The target is a DUF6457 domain-containing protein from Actinomycetes.

Target sequence: MSGSADANALSEWVTAVSRELGLEDAVESASTVDMVLDLTSDVAHGVSRPGAPVTAFLIGVAAGRADDPAVAARDYAGKISKLAEGWGADTERAEPANDQEQRG

Starting binder sequence: IEAVIEATARTVKGMTSPDDVVKYGSLSLFLIAYALAKRKKRVEESEELSGKDKARELKEIARLERKALNLLRKVVNKIMKLEAEEAAAHQ

In silico complex, binder last:
Amino acid sequence: MSGSADANALSEWVTAVSRELGLEDAVESASTVDMVLDLTSDVAHGVSRPGAPVTAFLIGVAAGRADDPAVAARDYAGKISKLAEGWGADTERAEPANDQEQRG
Amino acid sequence: IEAVIEATARTVKGMTSPDDVVKYGSLSLFLIAYALAKRKKRVEESEELSGKDKARELKEIARLERKALNLLRKVVNKIMKLEAEEAAAHQ
Repeated sequence: MSGSADANALSEWVTAVSRELGLEDAVESASTVDMVLDLTSDVAHGVSRPGAPVTAFLIGVAAGRADDPAVAARDYAGKISKLAEGWGADTERAEPANDQEQRG
Repeated sequence: IEAVIEATARTVKGMTSPDDVVKYGSLSLFLIAYALAKRKKRVEESEELSGKDKARELKEIARLERKALNLLRKVVNKIMKLEAEEAAAHQ
């Protein structure tokens, strides 16, 4: 168990959902949970919070059609995180440009 | 699949943090979409199912896809609602 109640509860949720869906090979690992969480954070920050579940849904569809769904899910998540980064700004984590742009 | 869609809807409905809805909603929707697409691909590619059995399975999958899209809408709307409530609370 992680030291955080939030992380533990989320992991238990993902485990239960994955088992019910029969997806143990794709989503059993903590790395898959972290991948989707990183993706949703990147999209929420770089695009919008409501955009995150839409993007996650679309990646799930694409990964499920792939020959190797677990690998495809990682590849798609990485590509979308990069897109979200460029969407928002070059300095995403530093609240891009907003502080810089207020010079005027 | 259906049970997960329904459980996700109930869980999200009770949430009060937009960040929680983002995390739980996005993870659940990813898994649901993945499961549906994977099942759909297996049915379409099956060499053992008759055409009638494929049509039946695809019809059920389409029904579940509609439920999953309704869940997506609920998750998005809940995030937007909670964001509006956060904004109001800061005034």

All structures and binding effects described here are predicted by computer, not measured in a laboratory.

What do Y34N and E86W do to the starting binder?

Predicted binding is essentially unchanged, so the start remains the incumbent, the best design so far. Tyr34, in binder helix 2, contacts the target's Leu23, Ala26, Gly60, Ala63, Gly64 and Pro69, while the shorter asparagine keeps only Gly60. In helix 3, Trp86 gives up a salt bridge to target Arg49. The contacts do not explain why these losses are tolerated.

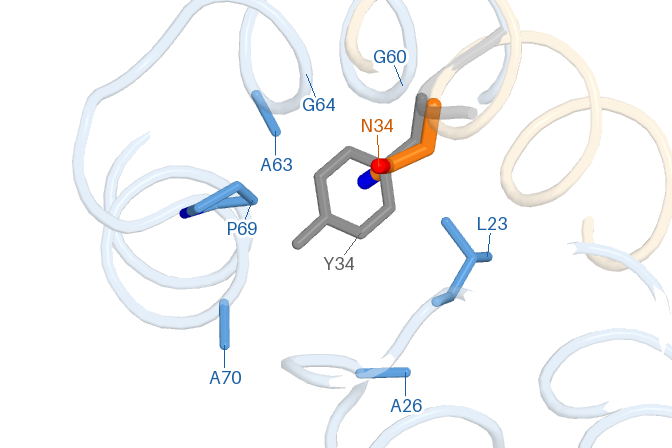
Y34N, with the old side chain gray, the new one orange and target residues, including Leu23, Gly60 and Pro69, blue. Here and below, any dashes link polar atoms that lie close in one sampled model; the discussion ignores those that don't recur across predictions.

How does V4G fare in helix 1?

Computed binding holds about level. Glycine loses most of valine's contact with target Val17, Glu20 and Leu21, but binder Ile32 now meets that leucine and binder Phe30 reaches target Val27, which may compensate.

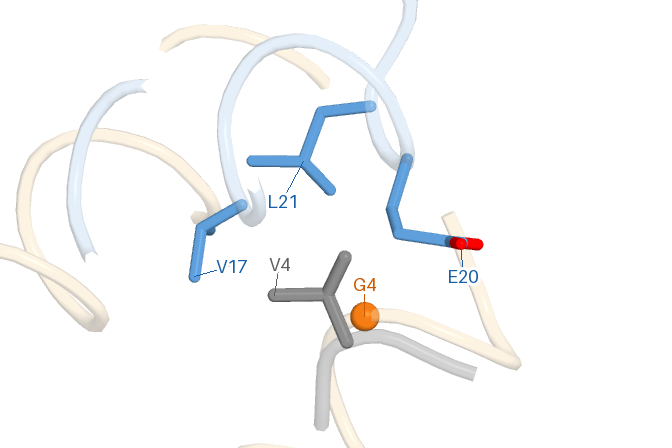
V4G beside target Val17, Glu20 and Leu21.

What about Y34R with K38R, both in helix 2?

Predicted binding stays much the same. Of the tyrosine's target partners, Arg34 retains only Gly60. Arg38 preserves lysine's salt bridge to target Asp25 and takes over target Gly64 and Pro69, perhaps covering for the missing ring.

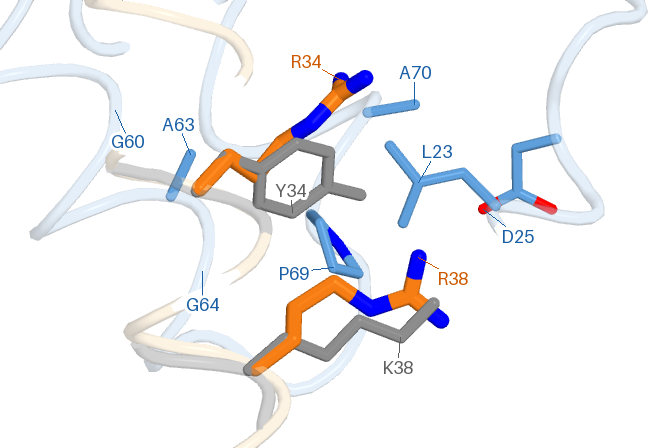
Y34R and K38R near target Asp25, Gly60, Gly64 and Pro69.

What follows from S26F and M80Y?

The variant is expected to be a weaker binder. In helix 2, Ser26 rests against target Pro53, whereas phenylalanine extends to target Val36, Leu39, Thr40, Ala52 and Ala56. Tyr80, in helix 3, keeps methionine's contact with target Pro50. Crowding at position 26 is plausible, though this trial cannot separate the changes.

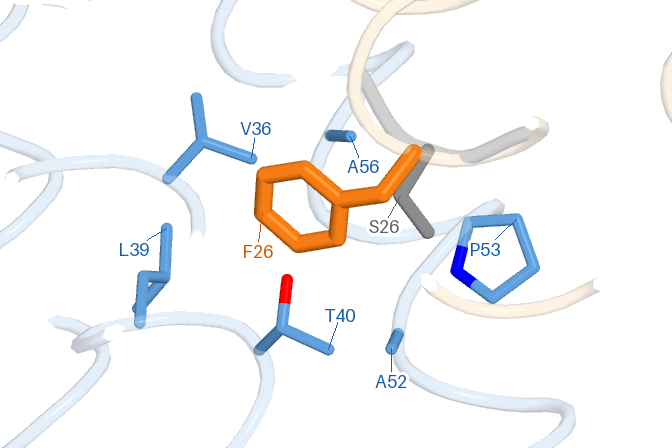
S26F among target Val36, Thr40, Ala52 and Pro53.

How does I79K affect the design?

Computed binding goes down. Ile79, in binder helix 3, lies against target Arg49, Pro50 and Pro53. Lysine hydrogen-bonds to the arginine's backbone but leaves both prolines, and binder Asp19 and Val22 lose that arginine. The polar bond probably cannot replace the nonpolar fit.

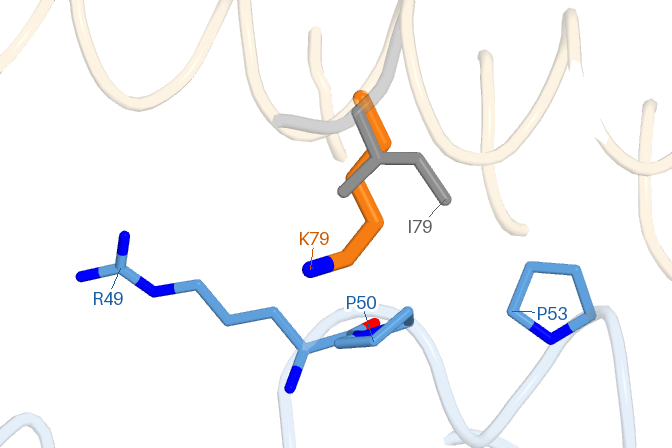
I79K with target Arg49, Pro50 and Pro53.

What happens with T11M and A35F?

Predicted binding is about the same. Met11, in binder helix 1, settles against target Trp13, which threonine only grazes. Phe35, in helix 2, meets target Leu21 and Leu23 as alanine does, so its bulk finds no new partner.

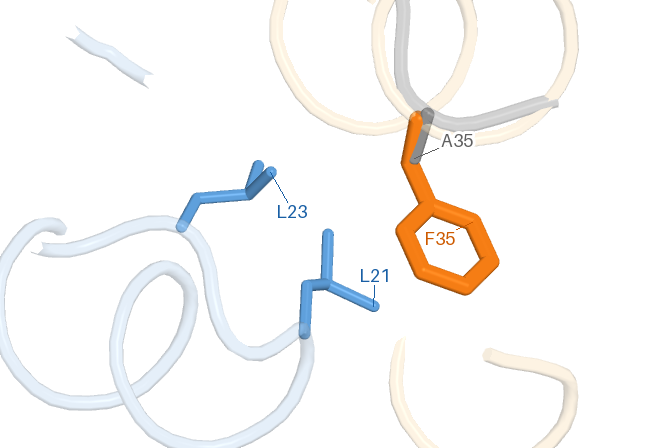
A35F next to target Leu21 and Leu23.

And K23M, in helix 2?

Computed binding hardly moves. Methionine keeps lysine's contact with target Leu37 and adds target Leu10, suggesting that lysine's carbon chain already serves this nonpolar spot adequately.

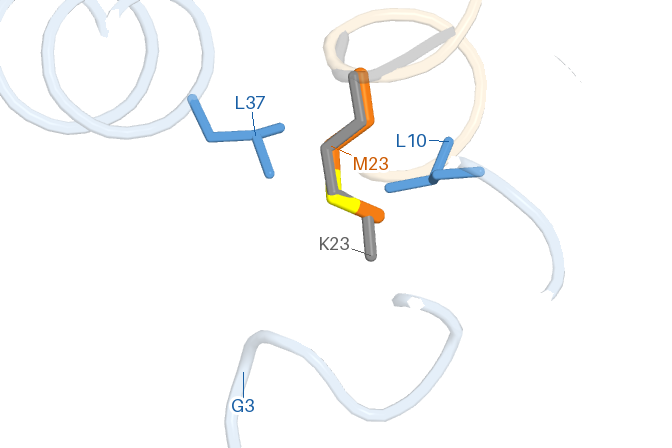
K23M near target Leu10 and Leu37.

Where do L69K and E86M, in helix 3, lead?

They leave predicted binding roughly unchanged, and the start is still the incumbent. Like leucine, Lys69 leans on target Phe57, presumably through its carbon chain. Met86 drops the salt bridge to target Arg49, which again looks dispensable.

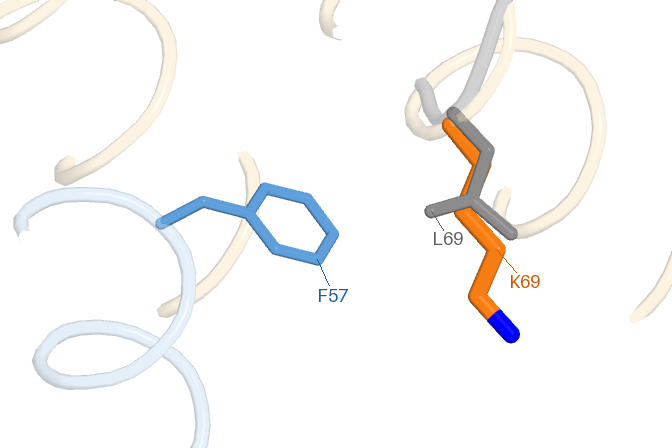
L69K beside target Phe57.

What comes of T16I with Y24F?

Predicted binding is improved, and both changes enter the incumbent. Binder loop position 16 has no lasting target contact before or after. In helix 2, Phe24 keeps tyrosine's partners, target Leu10 and Trp13. Shedding the hydroxyl may suit that nonpolar patch, but neither change is tested alone.

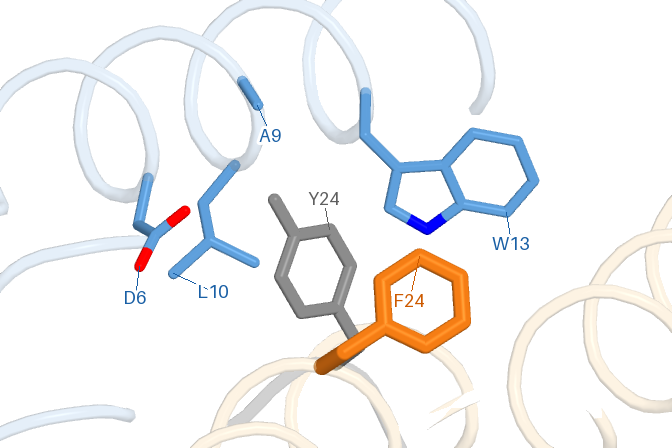
Y24F with target Leu10 and Trp13.

How does the new incumbent respond to S26Y?

Predicted binding is weaker. Serine here touches target Thr40, and tyrosine adds target Ala52 and Pro53, but binder Asp19 and Val22 lose target Arg49. As with phenylalanine, a ring may be too large for this site.

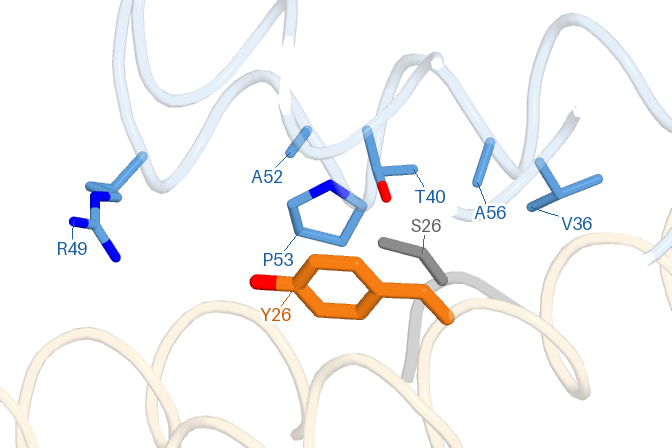
S26Y among target Thr40, Arg49, Ala52 and Pro53.

What does E83Y do in helix 3?

Computed binding stays about level. Tyrosine still lies along target Arg49 but cannot form glutamate's salt bridge, and binder Asp19 and Val22 also release the arginine. Losing those contacts therefore seems insufficient by itself to explain the earlier setbacks.

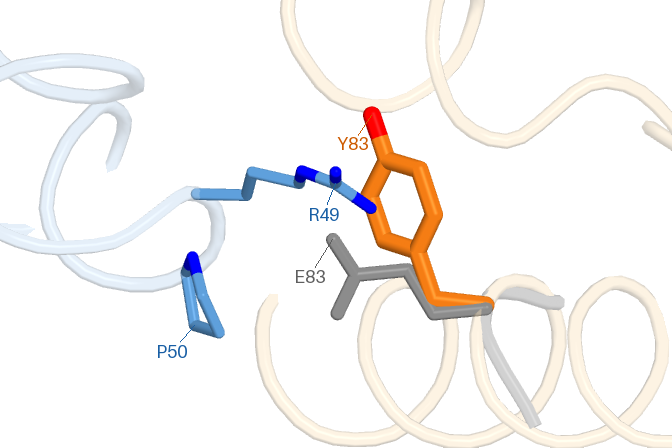
E83Y beside target Arg49 and Pro50.

What is the effect of I1S, at the binder's amino terminus?

This variant is expected to be a stronger binder and becomes the incumbent. Isoleucine rests on target Leu21, which serine only brushes, while binder Tyr34 gains a hydrogen bond to the backbone of target Ala70. A polar residue may suit the chain end, though the contacts give no clear cause.

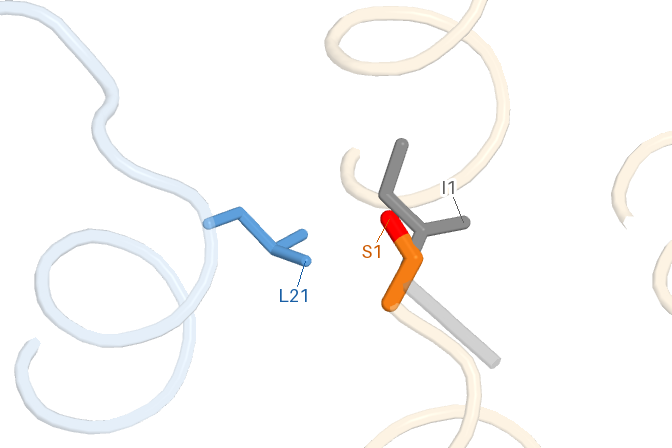
I1S next to target Leu21.

How does L31W, in the middle of helix 2, turn out?

Predicted binding is reduced. Leucine sits against target Val14 and Val17; tryptophan leaves the latter and reaches target Val27, Glu28 and Thr32. Binder Lys38 and Lys41 lose contacts too, suggesting that the large ring disturbs how the helix sits.

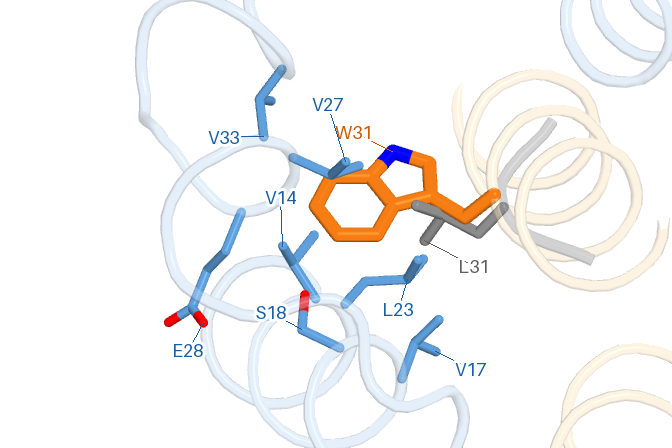
L31W among target Val14, Val17, Val27 and Glu28.

What if S26A accompanies E83Y?

Predicted binding is effectively unchanged. Ala26 touches target Pro53 instead of Thr40, consistent with room for a small side chain. Tyr83 hydrogen-bonds to target Arg49, which loses its salt bridges to binder positions 19, 83 and 86.

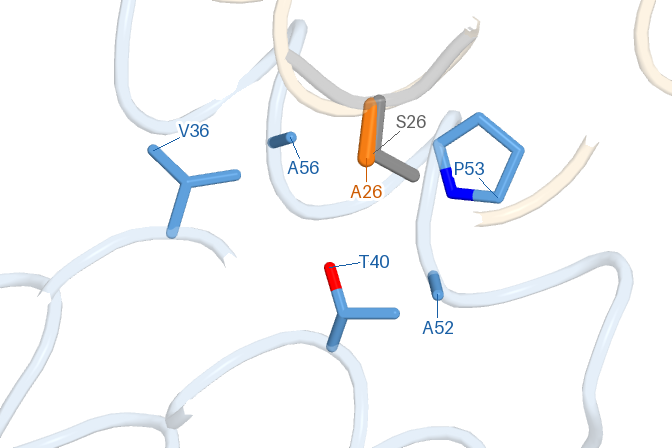
S26A near target Thr40 and Pro53.

How do L69F and L72D compare with the incumbent?

Computed binding is similar. In binder helix 3, Phe69 only skims leucine's partner, target Phe57, while Asp72 keeps target Val54 and Phe57 but loses Pro53. Binder Leu29 picks up that proline, possibly offsetting a charge beside nonpolar surface.

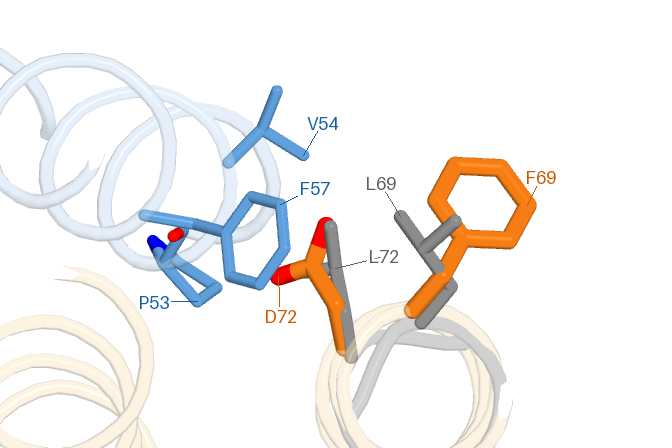
L72D and L69F with target Pro53, Val54 and Phe57.

What results from V4W and P18Q?

Computed binding goes down. Trp4 trades target Leu21 for Trp13 and Ala16. In helix 2, Gln18 adds a hydrogen bond to proline's partner, target Arg49, which loses its salt bridges to binder Asp19 and Glu83. Either change could be responsible.

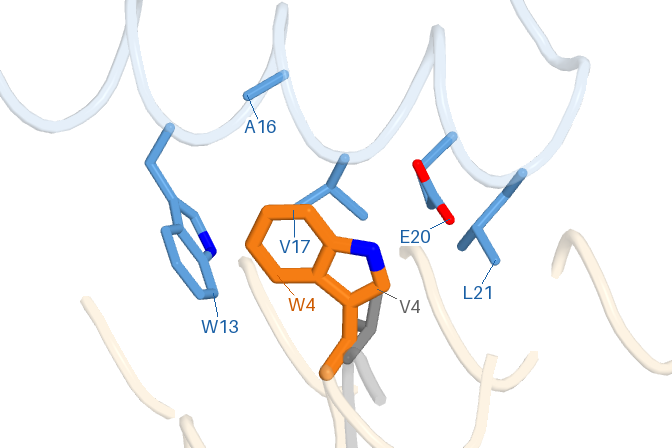
V4W among target Trp13, Ala16, Val17, Glu20 and Leu21.

Where does Y34M leave the design?

Computed binding goes up, and the change joins the incumbent. Methionine keeps target Leu23, Gly60 and Pro69, giving up Ala63, Gly64 and the hydrogen bond to Ala70. Its flexible, nonpolar chain may let neighbors settle, since binder Leu31 gains target Val27 and binder Lys38 gains target Leu23.

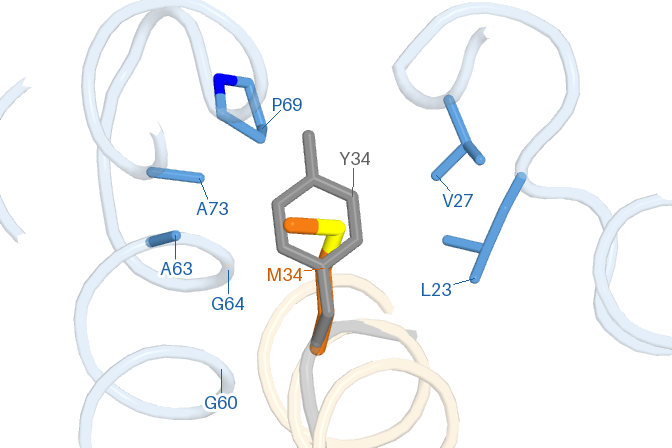
Y34M near target Leu23, Val27, Gly60 and Pro69.

What happens with L31R?

Predicted binding is weaker, so the incumbent stands. Leucine nestles among target Val14, Val17, Leu23 and Val27, whereas arginine merely grazes target Ser29 and Val33. Binder Val4 also loses its contacts. This hydrophobic pocket probably accommodates a charge poorly.

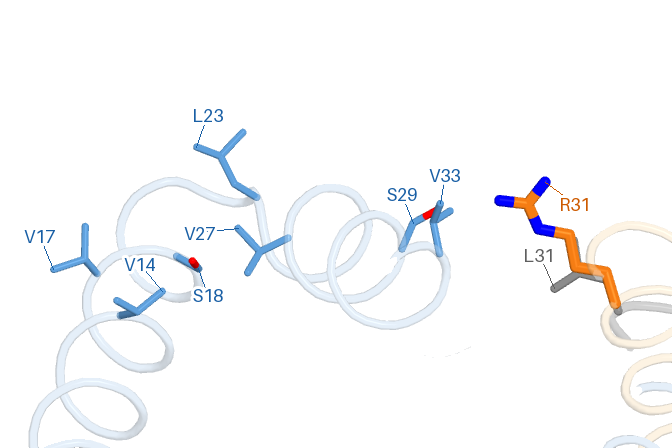
L31R with target Val14, Val17, Leu23, Val27, Ser29 and Val33.

Which design comes out best overall?

It carries I1S, T16I, Y24F and Y34M. Its interface is modelled with confidence, and it is expected to be a far stronger binder than the start.

Final binder sequence: SEAVIEATARTVKGMISPDDVVKFGSLSLFLIAMALAKRKKRVEESEELSGKDKARELKEIARLERKALNLLRKVVNKIMKLEAEEAAAHQ

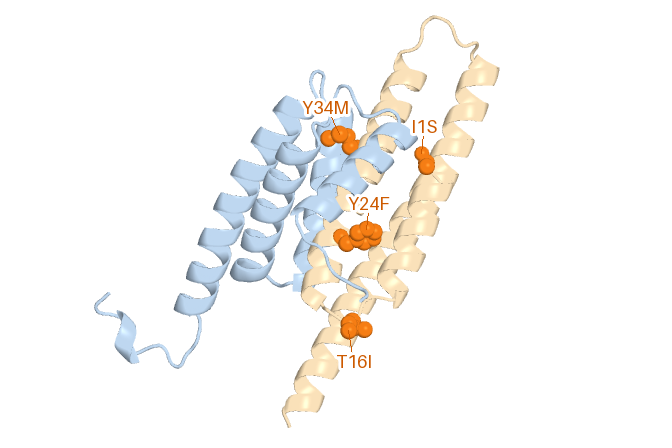
The whole final complex, with the target pale blue, the binder pale orange and side chains that differ from the start as orange spheres.

What does this target want from a binder?

The predictions favor a largely nonpolar face on binder helix 2: Phe24 against target Leu10 and Trp13, Leu31 in the valine-rich pocket, and flexible Met34 over target Gly60. Binder Leu27, Phe30 and Ala33 share that face and Ser28 hydrogen-bonds to target Trp13, though none is varied. In helix 3, they favor hydrophobic Ile79 against target Pro50 and Pro53. Serine is preferred to isoleucine at the binder's first position, while Ile16 and Phe24 are supported only as a pair.

Binder position 26 does best small, as serine or alanine. Positions 69 and 72 and the salt bridges to target Arg49 appear forgiving. The predictions disfavor aromatic rings at binder position 26, tryptophan or arginine at 31, lysine at 79, and V4W combined with P18Q.